# Designing an antibody Fv against a DUF1871 family protein

The target is a DUF1871 family protein from Bacillaceae.

Target sequence: MKRLALPIVTKHINQWDPEYLLELGAPDDEYEYEIKQIVKAVLESKDEIEVAEAIQDTFRRAFDREYDYEECHTIAAKIWKELYE

Starting Fv, numbered sequentially along each chain: VH: EVQLQESGPSLVKPSQTLSLTCSVTGDSVARASWSWIRKFPGNKLEYMGYIRIRGTTHYHPSLKSRISITRDTSKNQYYLQLNSVTTEDTATYYCARANLYYWGQGTSVTVSS VL: DIVLTQSPATLSVTPGDSVSLSCRASQSIDDDVHWYQQKSHESPRLLIKYADELMSGIPSRFSGSGSGTDFTLSINSVETEDFGMYFCQQREEEIGTFGGGTKLEIK

Modelled complex:
């Protein structure tokens, strides 16, 4: 399951690029740690709400600022749908 | 190709601040995350911390009270400051891109009176 | 909190021997183990990422295996250029830790 989740989470997190790091020209592994944390959460979560909270918490810890829940939920829903539906 | 080069003093007295510079070529400091690693006598490696593109820093818990990693994107450099050094901070210091794909050559620092 | 224990501390071999170096984690880290080589007077070089992914330009005689807590770096037919220190690193934590290293030396 981790092998299926990793490319899905990577795609959606990198497309989201909430800090504009990839747009600025950062290496495509710049969010790798955040992606690993989110993959773990996706595999342990009961629903997309828990994934959204994990995305929000992961990025708050990484970049030391608050992230909009609805924005995180949008990303979580895309991941959840592609992985589980 | 990415190249990193450390510079700074080779000898620092106890209780002083160790300050090192990493000069980067082949990549922009502004567009990646950058780290400091050290190797103690006896070949023990320690990942000291790193600075993210937006300036957020992440430090080894044992160093958090006395470490600072900063950068100057106009000079394409980033820096280590380690306050209140002791002889236990004697090590070879490396700068590296945060994913550790590219390392500097290392600079030897001795803390001694 | 994740401790990596490398064994043996020193491994003495003759060129041509095949060897295995061990890295054991104090808790499961899935495949988040990375192997570095450091020759005398050089900086570390990443050999293998994520337990078994060989980096570009690294000779095929190097390979990695393991998952969970027990990881192995294998060198098939050691060459004289392979002598030096080998470190494992976990990156499960944001600030990853290194093992204590294995010295590969000529017998």

All structures and outcomes here are computed predictions, untested by experiment.

## CDR-H2 and CDR-L3

Q: What happens on mutating VH arginine 52 to methionine and VH threonine 56 to serine?

A: Predicted affinity falls sharply, and the variant cannot be placed reliably on the target. Arg52 had formed salt bridges with target Glu30 and Glu34 and, like Thr56, rested against target Phe63. Neutral methionine cannot replace those bridges, a plausible cause.

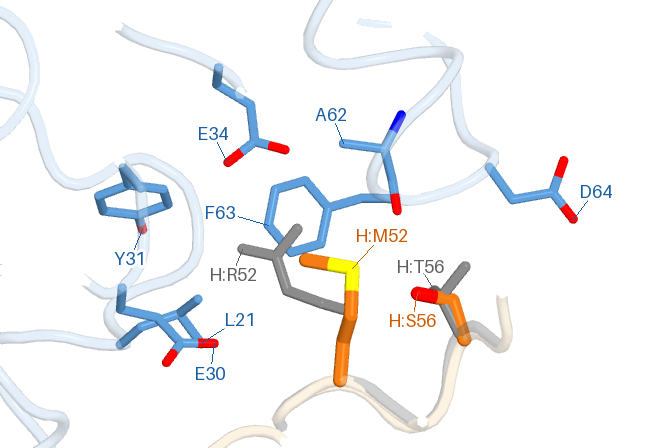
VH arginine 52 to methionine and threonine 56 to serine, overlaid on the earlier pose, with old side chains gray, new ones orange, and target residues including Glu30, Glu34 and Phe63 blue. These views use one predicted model apiece and draw its polar contacts as dashes; only those that persist from model to model count as bonds in the text.

Q: What about VH threonine 56 to asparagine with VL glutamate 93 to serine?

A: Predicted affinity rises, and both mutations are kept. Where threonine lay against target Phe63, asparagine hydrogen-bonds to the backbone of target Ala62. VL position 93 only grazes target Tyr33 either way, so the new bond may help, though neither mutation is tested alone.

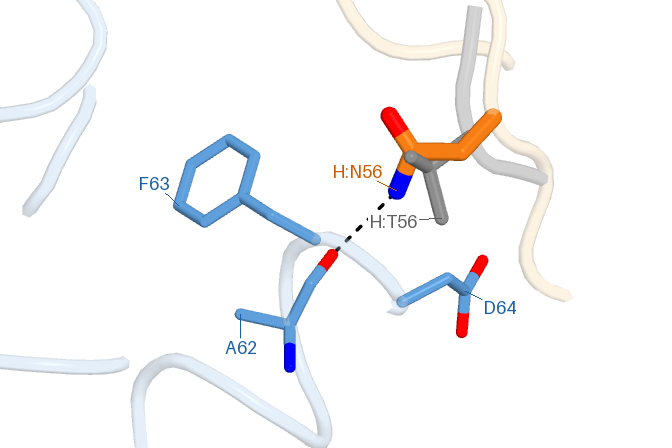
VH threonine 56 to asparagine, beside target Ala62, Phe63 and Asp64.

Q: How does VH arginine 54 to phenylalanine fare with VL glutamate 94 to lysine?

A: The variant is predicted to bind far worse than the best design so far, and its placement is uncertain. Arg54 had a salt bridge and backbone hydrogen bond to target Glu19, which a phenyl ring cannot supply. Reversing the charge of VL Glu94, which touched target Tyr33, may also contribute.

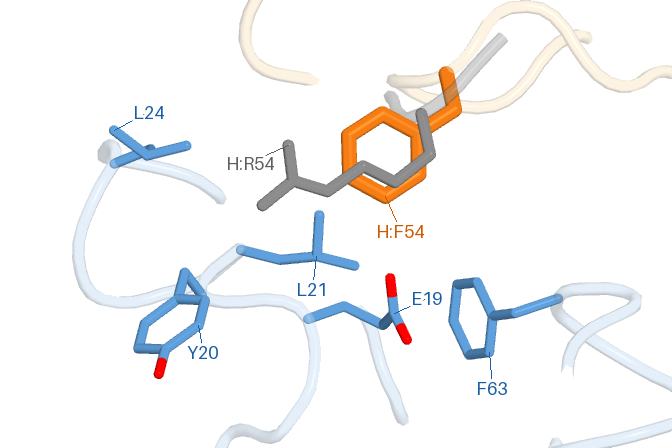
VH arginine 54 to phenylalanine, near target Glu19 and Leu21.

Q: Suppose we change VH tyrosine 101 to leucine and VL glutamate 94 to aspartate?

A: This variant is predicted to bind better, and both mutations carry forward. Asp94 still lies against target Tyr33 and adds a backbone hydrogen bond with it. Tyr101 only brushed target Asp29, and leucine makes no lasting contact. The shorter acid may fit better, but the effects cannot be separated.

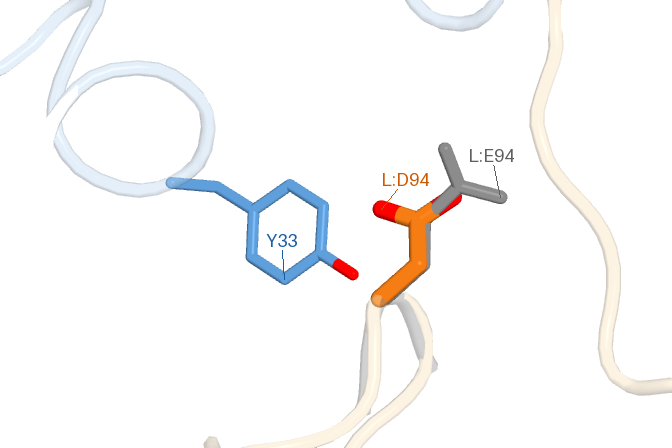
VL glutamate 94 to aspartate, beside target Tyr33.

Q: What follows from VH arginine 52 to aspartate with VL aspartate 94 to isoleucine?

A: Predicted affinity falls steeply, with no dependable model of the complex. An acid at VH 52 would probably repel target Glu30 and Glu34, which arginine attracted. Isoleucine may also disturb the contacts Asp94 made with target Tyr33.

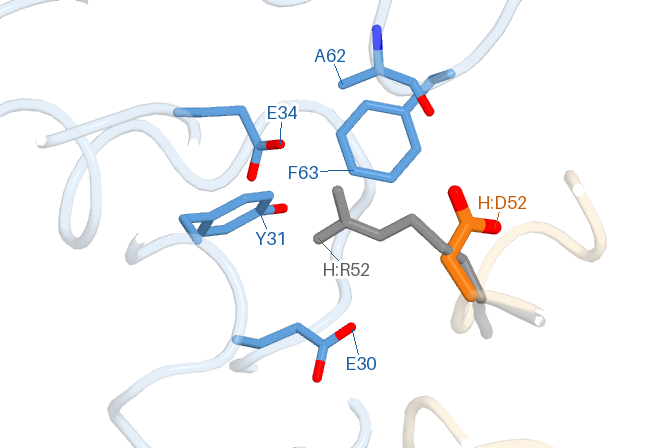
VH arginine 52 to aspartate, overlaid on the earlier pose near target Glu30 and Glu34.

Q: And VH arginine 52 to glutamine with VL aspartate 31 to glutamine?

A: The Fv is predicted to bind much worse. Gln52 still touches target Phe63 but loses the bridges to target Glu30 and Glu34. VL position 31 trades its bridge to target Lys2 for a glancing contact with target Arg3. Polarity seems a poor substitute for charge in at least one place.

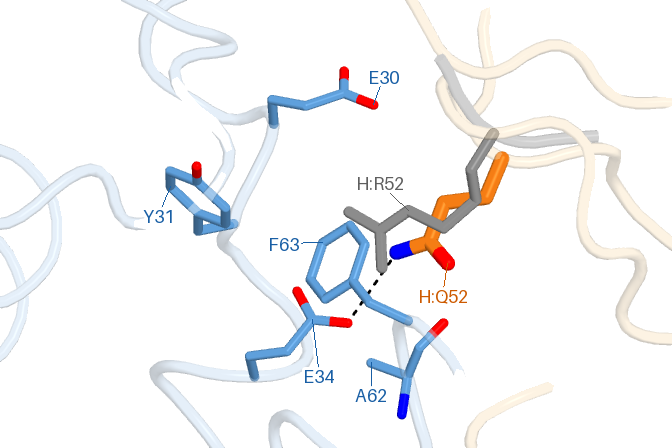
VH arginine 52 to glutamine, with target Glu30, Glu34 and Phe63.

## Around the target's lysines and glutamates

Q: What does VL arginine 91 to aspartate do alone?

A: Predicted affinity falls. The backbone hydrogen bond with target Lys36 survives, Asp91 adds a salt bridge to that lysine, and VL Lys49 gains one with target Glu32. These apparent gains do not explain the result.

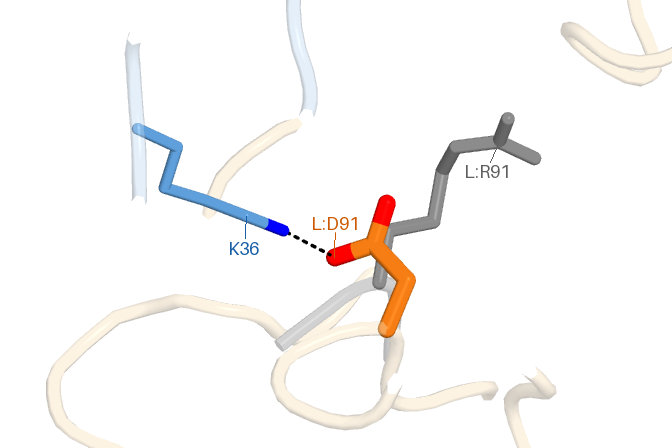
VL arginine 91 to aspartate, beside target Lys36.

Q: And its neighbour, VL glutamate 92 to tryptophan?

A: Predicted affinity rises, and Trp92 joins the best design so far. Glutamate formed a salt bridge with target Lys40, whereas tryptophan lies against that residue. Lysine has a long hydrocarbon stem, and covering it with a broad ring may be worth more than an ion pair competing with water.

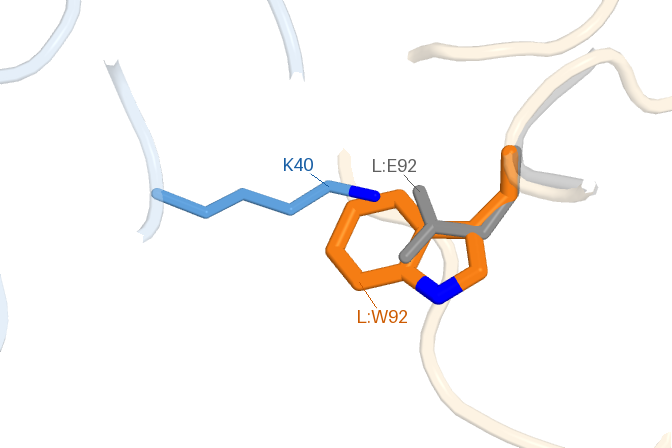
VL glutamate 92 to tryptophan, beside target Lys40.

Q: What if we pair VH arginine 52 to histidine with VH asparagine 99 to aspartate?

A: There is a large fall in predicted affinity, and no trustworthy pose. Histidine, shorter and mostly neutral, is unlikely to bridge target Glu30 and Glu34 as arginine did. Asn99 only skimmed target Asp29, but an acid there could add repulsion.

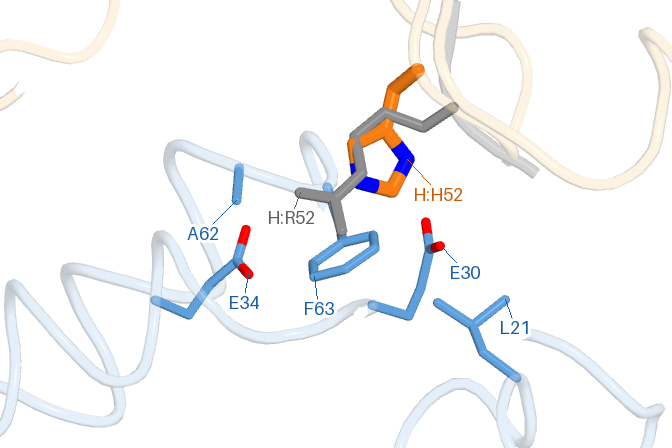
VH arginine 52 to histidine, near target Glu30, Glu34 and Phe63.

Q: What comes of VH arginine 52 to glycine?

A: The variant is predicted to bind far worse, with its position unresolved. This mutation alone is therefore enough for a large loss. It removes the side chain that engaged target Glu30, Glu34 and Phe63, and may loosen the loop too.

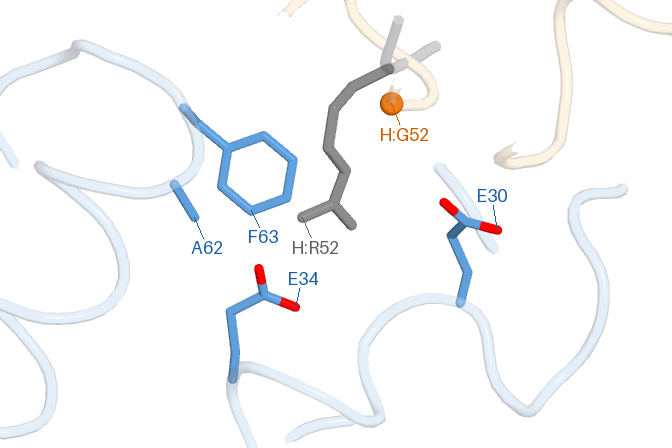
VH arginine 52 to glycine, with target Glu30, Glu34 and Phe63.

## Loops across VH and VL

Q: How about VL tryptophan 92 to tyrosine with VL aspartate 94 to glutamate?

A: Predicted affinity falls. Tyr92 still meets target Lys40, and Glu94 still meets target Tyr33 but without the backbone hydrogen bond. The smaller ring, the lost bond or both could be responsible.

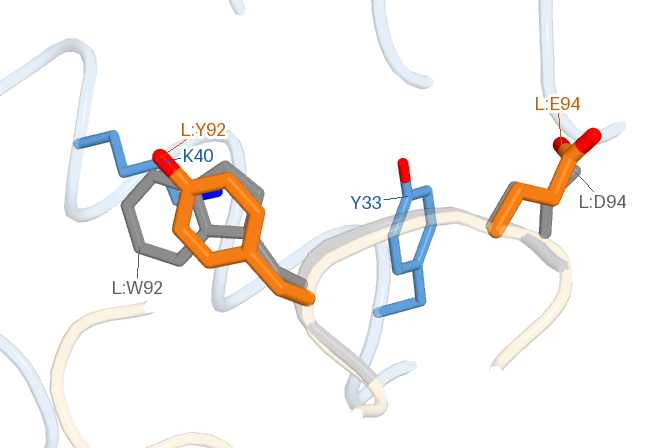
VL tryptophan 92 to tyrosine and aspartate 94 to glutamate, with target Tyr33 and Lys40.

Q: Where do VH arginine 31 to lysine and VH isoleucine 53 to aspartate lead?

A: Predicted affinity is about unchanged, and neither is kept. Lys31 only brushes target Leu24, where arginine rested. Asp53 retains contact with target Leu21 and Glu30, loses target Ala26, and puts like charges together. VH Arg52 loses its bridge to Glu30, perhaps offset by new hydrogen bonds from VH Ser33 to target Glu30 and VH Asn56 to target Asp64.

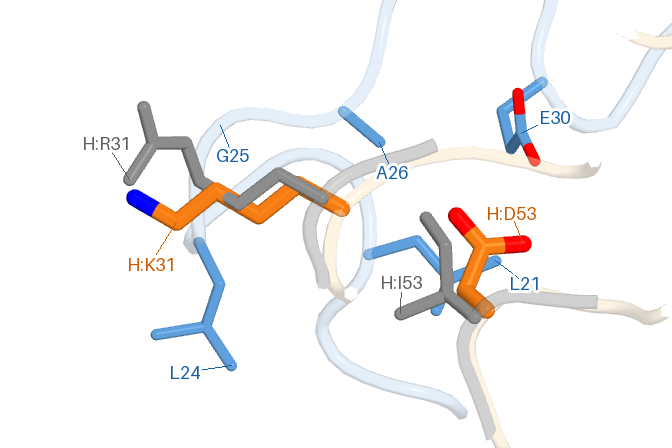
VH arginine 31 to lysine and isoleucine 53 to aspartate, near target Leu21, Leu24 and Glu30.

Q: What results from VH histidine 58 to isoleucine with VL aspartate 94 to tyrosine?

A: Predicted affinity falls a long way. Ile58 loses histidine's packing and backbone hydrogen bond with target Ala62, while VH Arg54 and Asn56 stop resting on target Glu19 and Phe63. Tyr94 stays against target Tyr33 but hydrogen-bonds to target Glu34 instead. New bridges from VL Asp52 to target Arg3 and VL Arg91 to target Glu32 apparently cannot compensate.

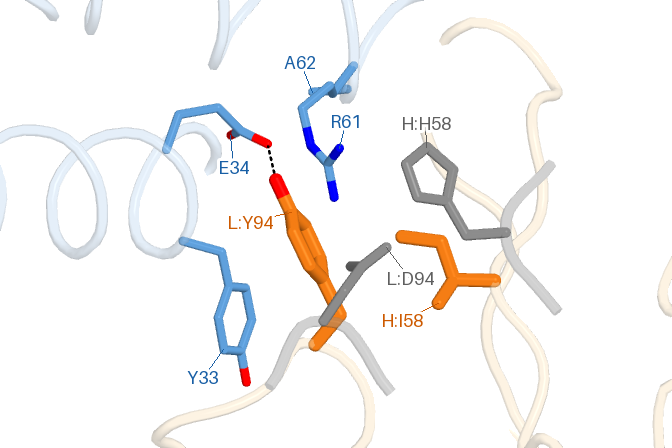
VH histidine 58 to isoleucine and VL aspartate 94 to tyrosine, with target Tyr33, Glu34 and Ala62.

Q: Suppose we combine VL arginine 91 to glycine with VL tryptophan 92 to phenylalanine?

A: This Fv is predicted to bind much worse. Gly91 keeps the backbone hydrogen bond with target Lys36, but Phe92 scarcely reaches target Lys40, on which tryptophan lay. Weaker packing and a more flexible loop are both plausible causes.

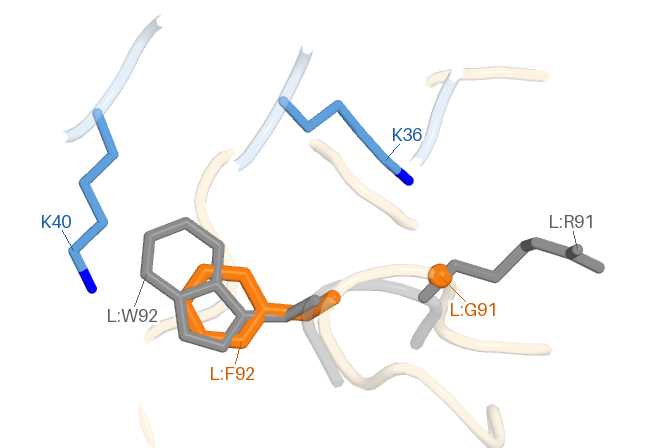
VL arginine 91 to glycine and tryptophan 92 to phenylalanine, beside target Lys36 and Lys40.

Q: What about VH serine 33 to tyrosine with VL aspartate 32 to alanine?

A: Predicted affinity falls heavily, leaving no reliable bound arrangement. Ser33 had hydrogen-bonded to target Glu30, where tyrosine may be too bulky. Alanine cannot replace the salt bridge from Asp32 to target Lys36, so either mutation could matter.

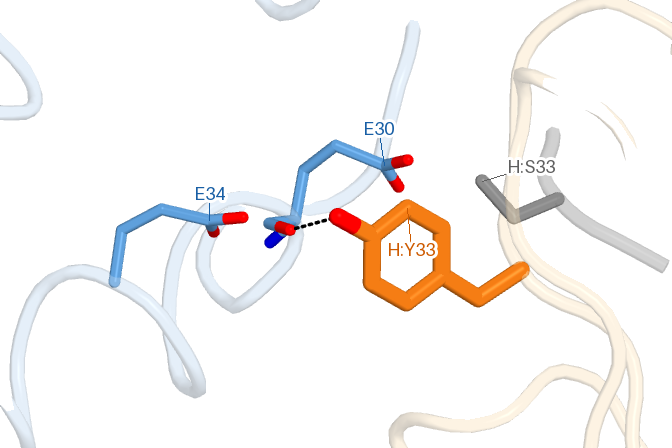
VH serine 33 to tyrosine, near target Glu30 and Glu34.

Q: How does VH arginine 52 to tryptophan fare?

A: It is predicted to bind far worse, and its docking is uncertain. A large ring might touch target Phe63 as arginine did, but cannot form salt bridges with target Glu30 and Glu34. Bulk apparently does not replace charge.

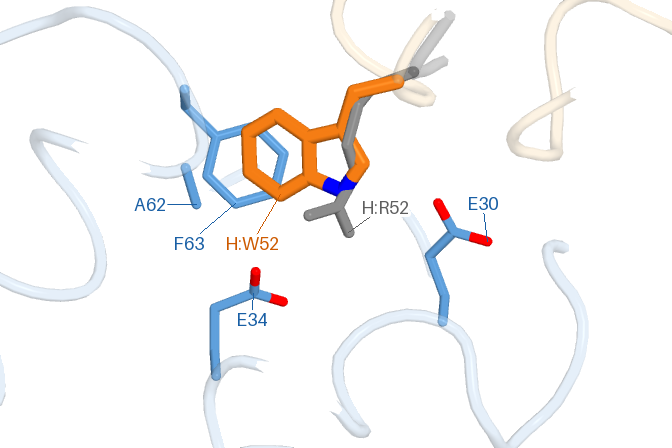
VH arginine 52 to tryptophan, overlaid on the earlier pose near target Glu30, Glu34 and Phe63.

## The whole interface

The best design overall carries VH Asn56 and Leu101 with VL Trp92, Ser93 and Asp94. It is predicted to bind far better than the start, through a confidently modelled interface.

Final design: VH: EVQLQESGPSLVKPSQTLSLTCSVTGDSVARASWSWIRKFPGNKLEYMGYIRIRGNTHYHPSLKSRISITRDTSKNQYYLQLNSVTTEDTATYYCARANLLYWGQGTSVTVSS VL: DIVLTQSPATLSVTPGDSVSLSCRASQSIDDDVHWYQQKSHESPRLLIKYADELMSGIPSRFSGSGSGTDFTLSINSVETEDFGMYFCQQRWSDIGTFGGGTKLEIK

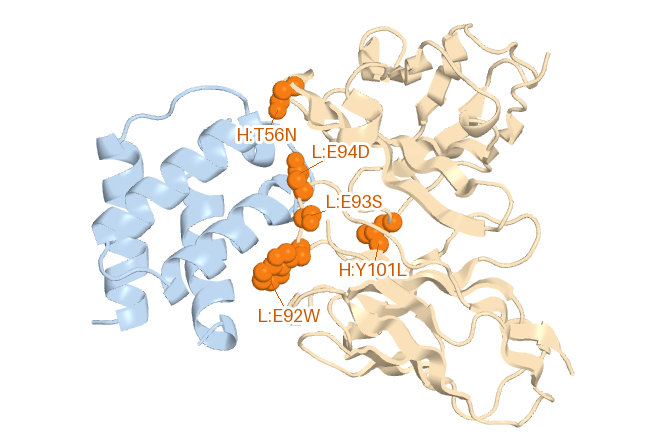
The final complex, with the target pale blue, the Fv pale orange and side chains that differ from the start as orange spheres.

The predictions favor, most clearly, a long, positive side chain at VH 52 facing target Glu30 and Glu34: every variant lacking this arginine is predicted to bind far worse. Single mutations also support tryptophan at VL 92 against target Lys40, and arginine over aspartate at VL 91.

Paired mutations give softer guidance. They favor VH Arg54 opposite target Glu19, and acids at VL 31 and 32 opposite target Lys2 and Lys36. They also favor hydrogen-bonding residues: small VH Ser33 at target Glu30, VH Asn56 and His58 at target Ala62, and short VL Asp94 at target Tyr33.

VH 31 and 53 appear more tolerant. Elsewhere, the predictions argue against neutralizing these charge pairs, shrinking the ring at VL 92, or assuming that an extra salt bridge must help.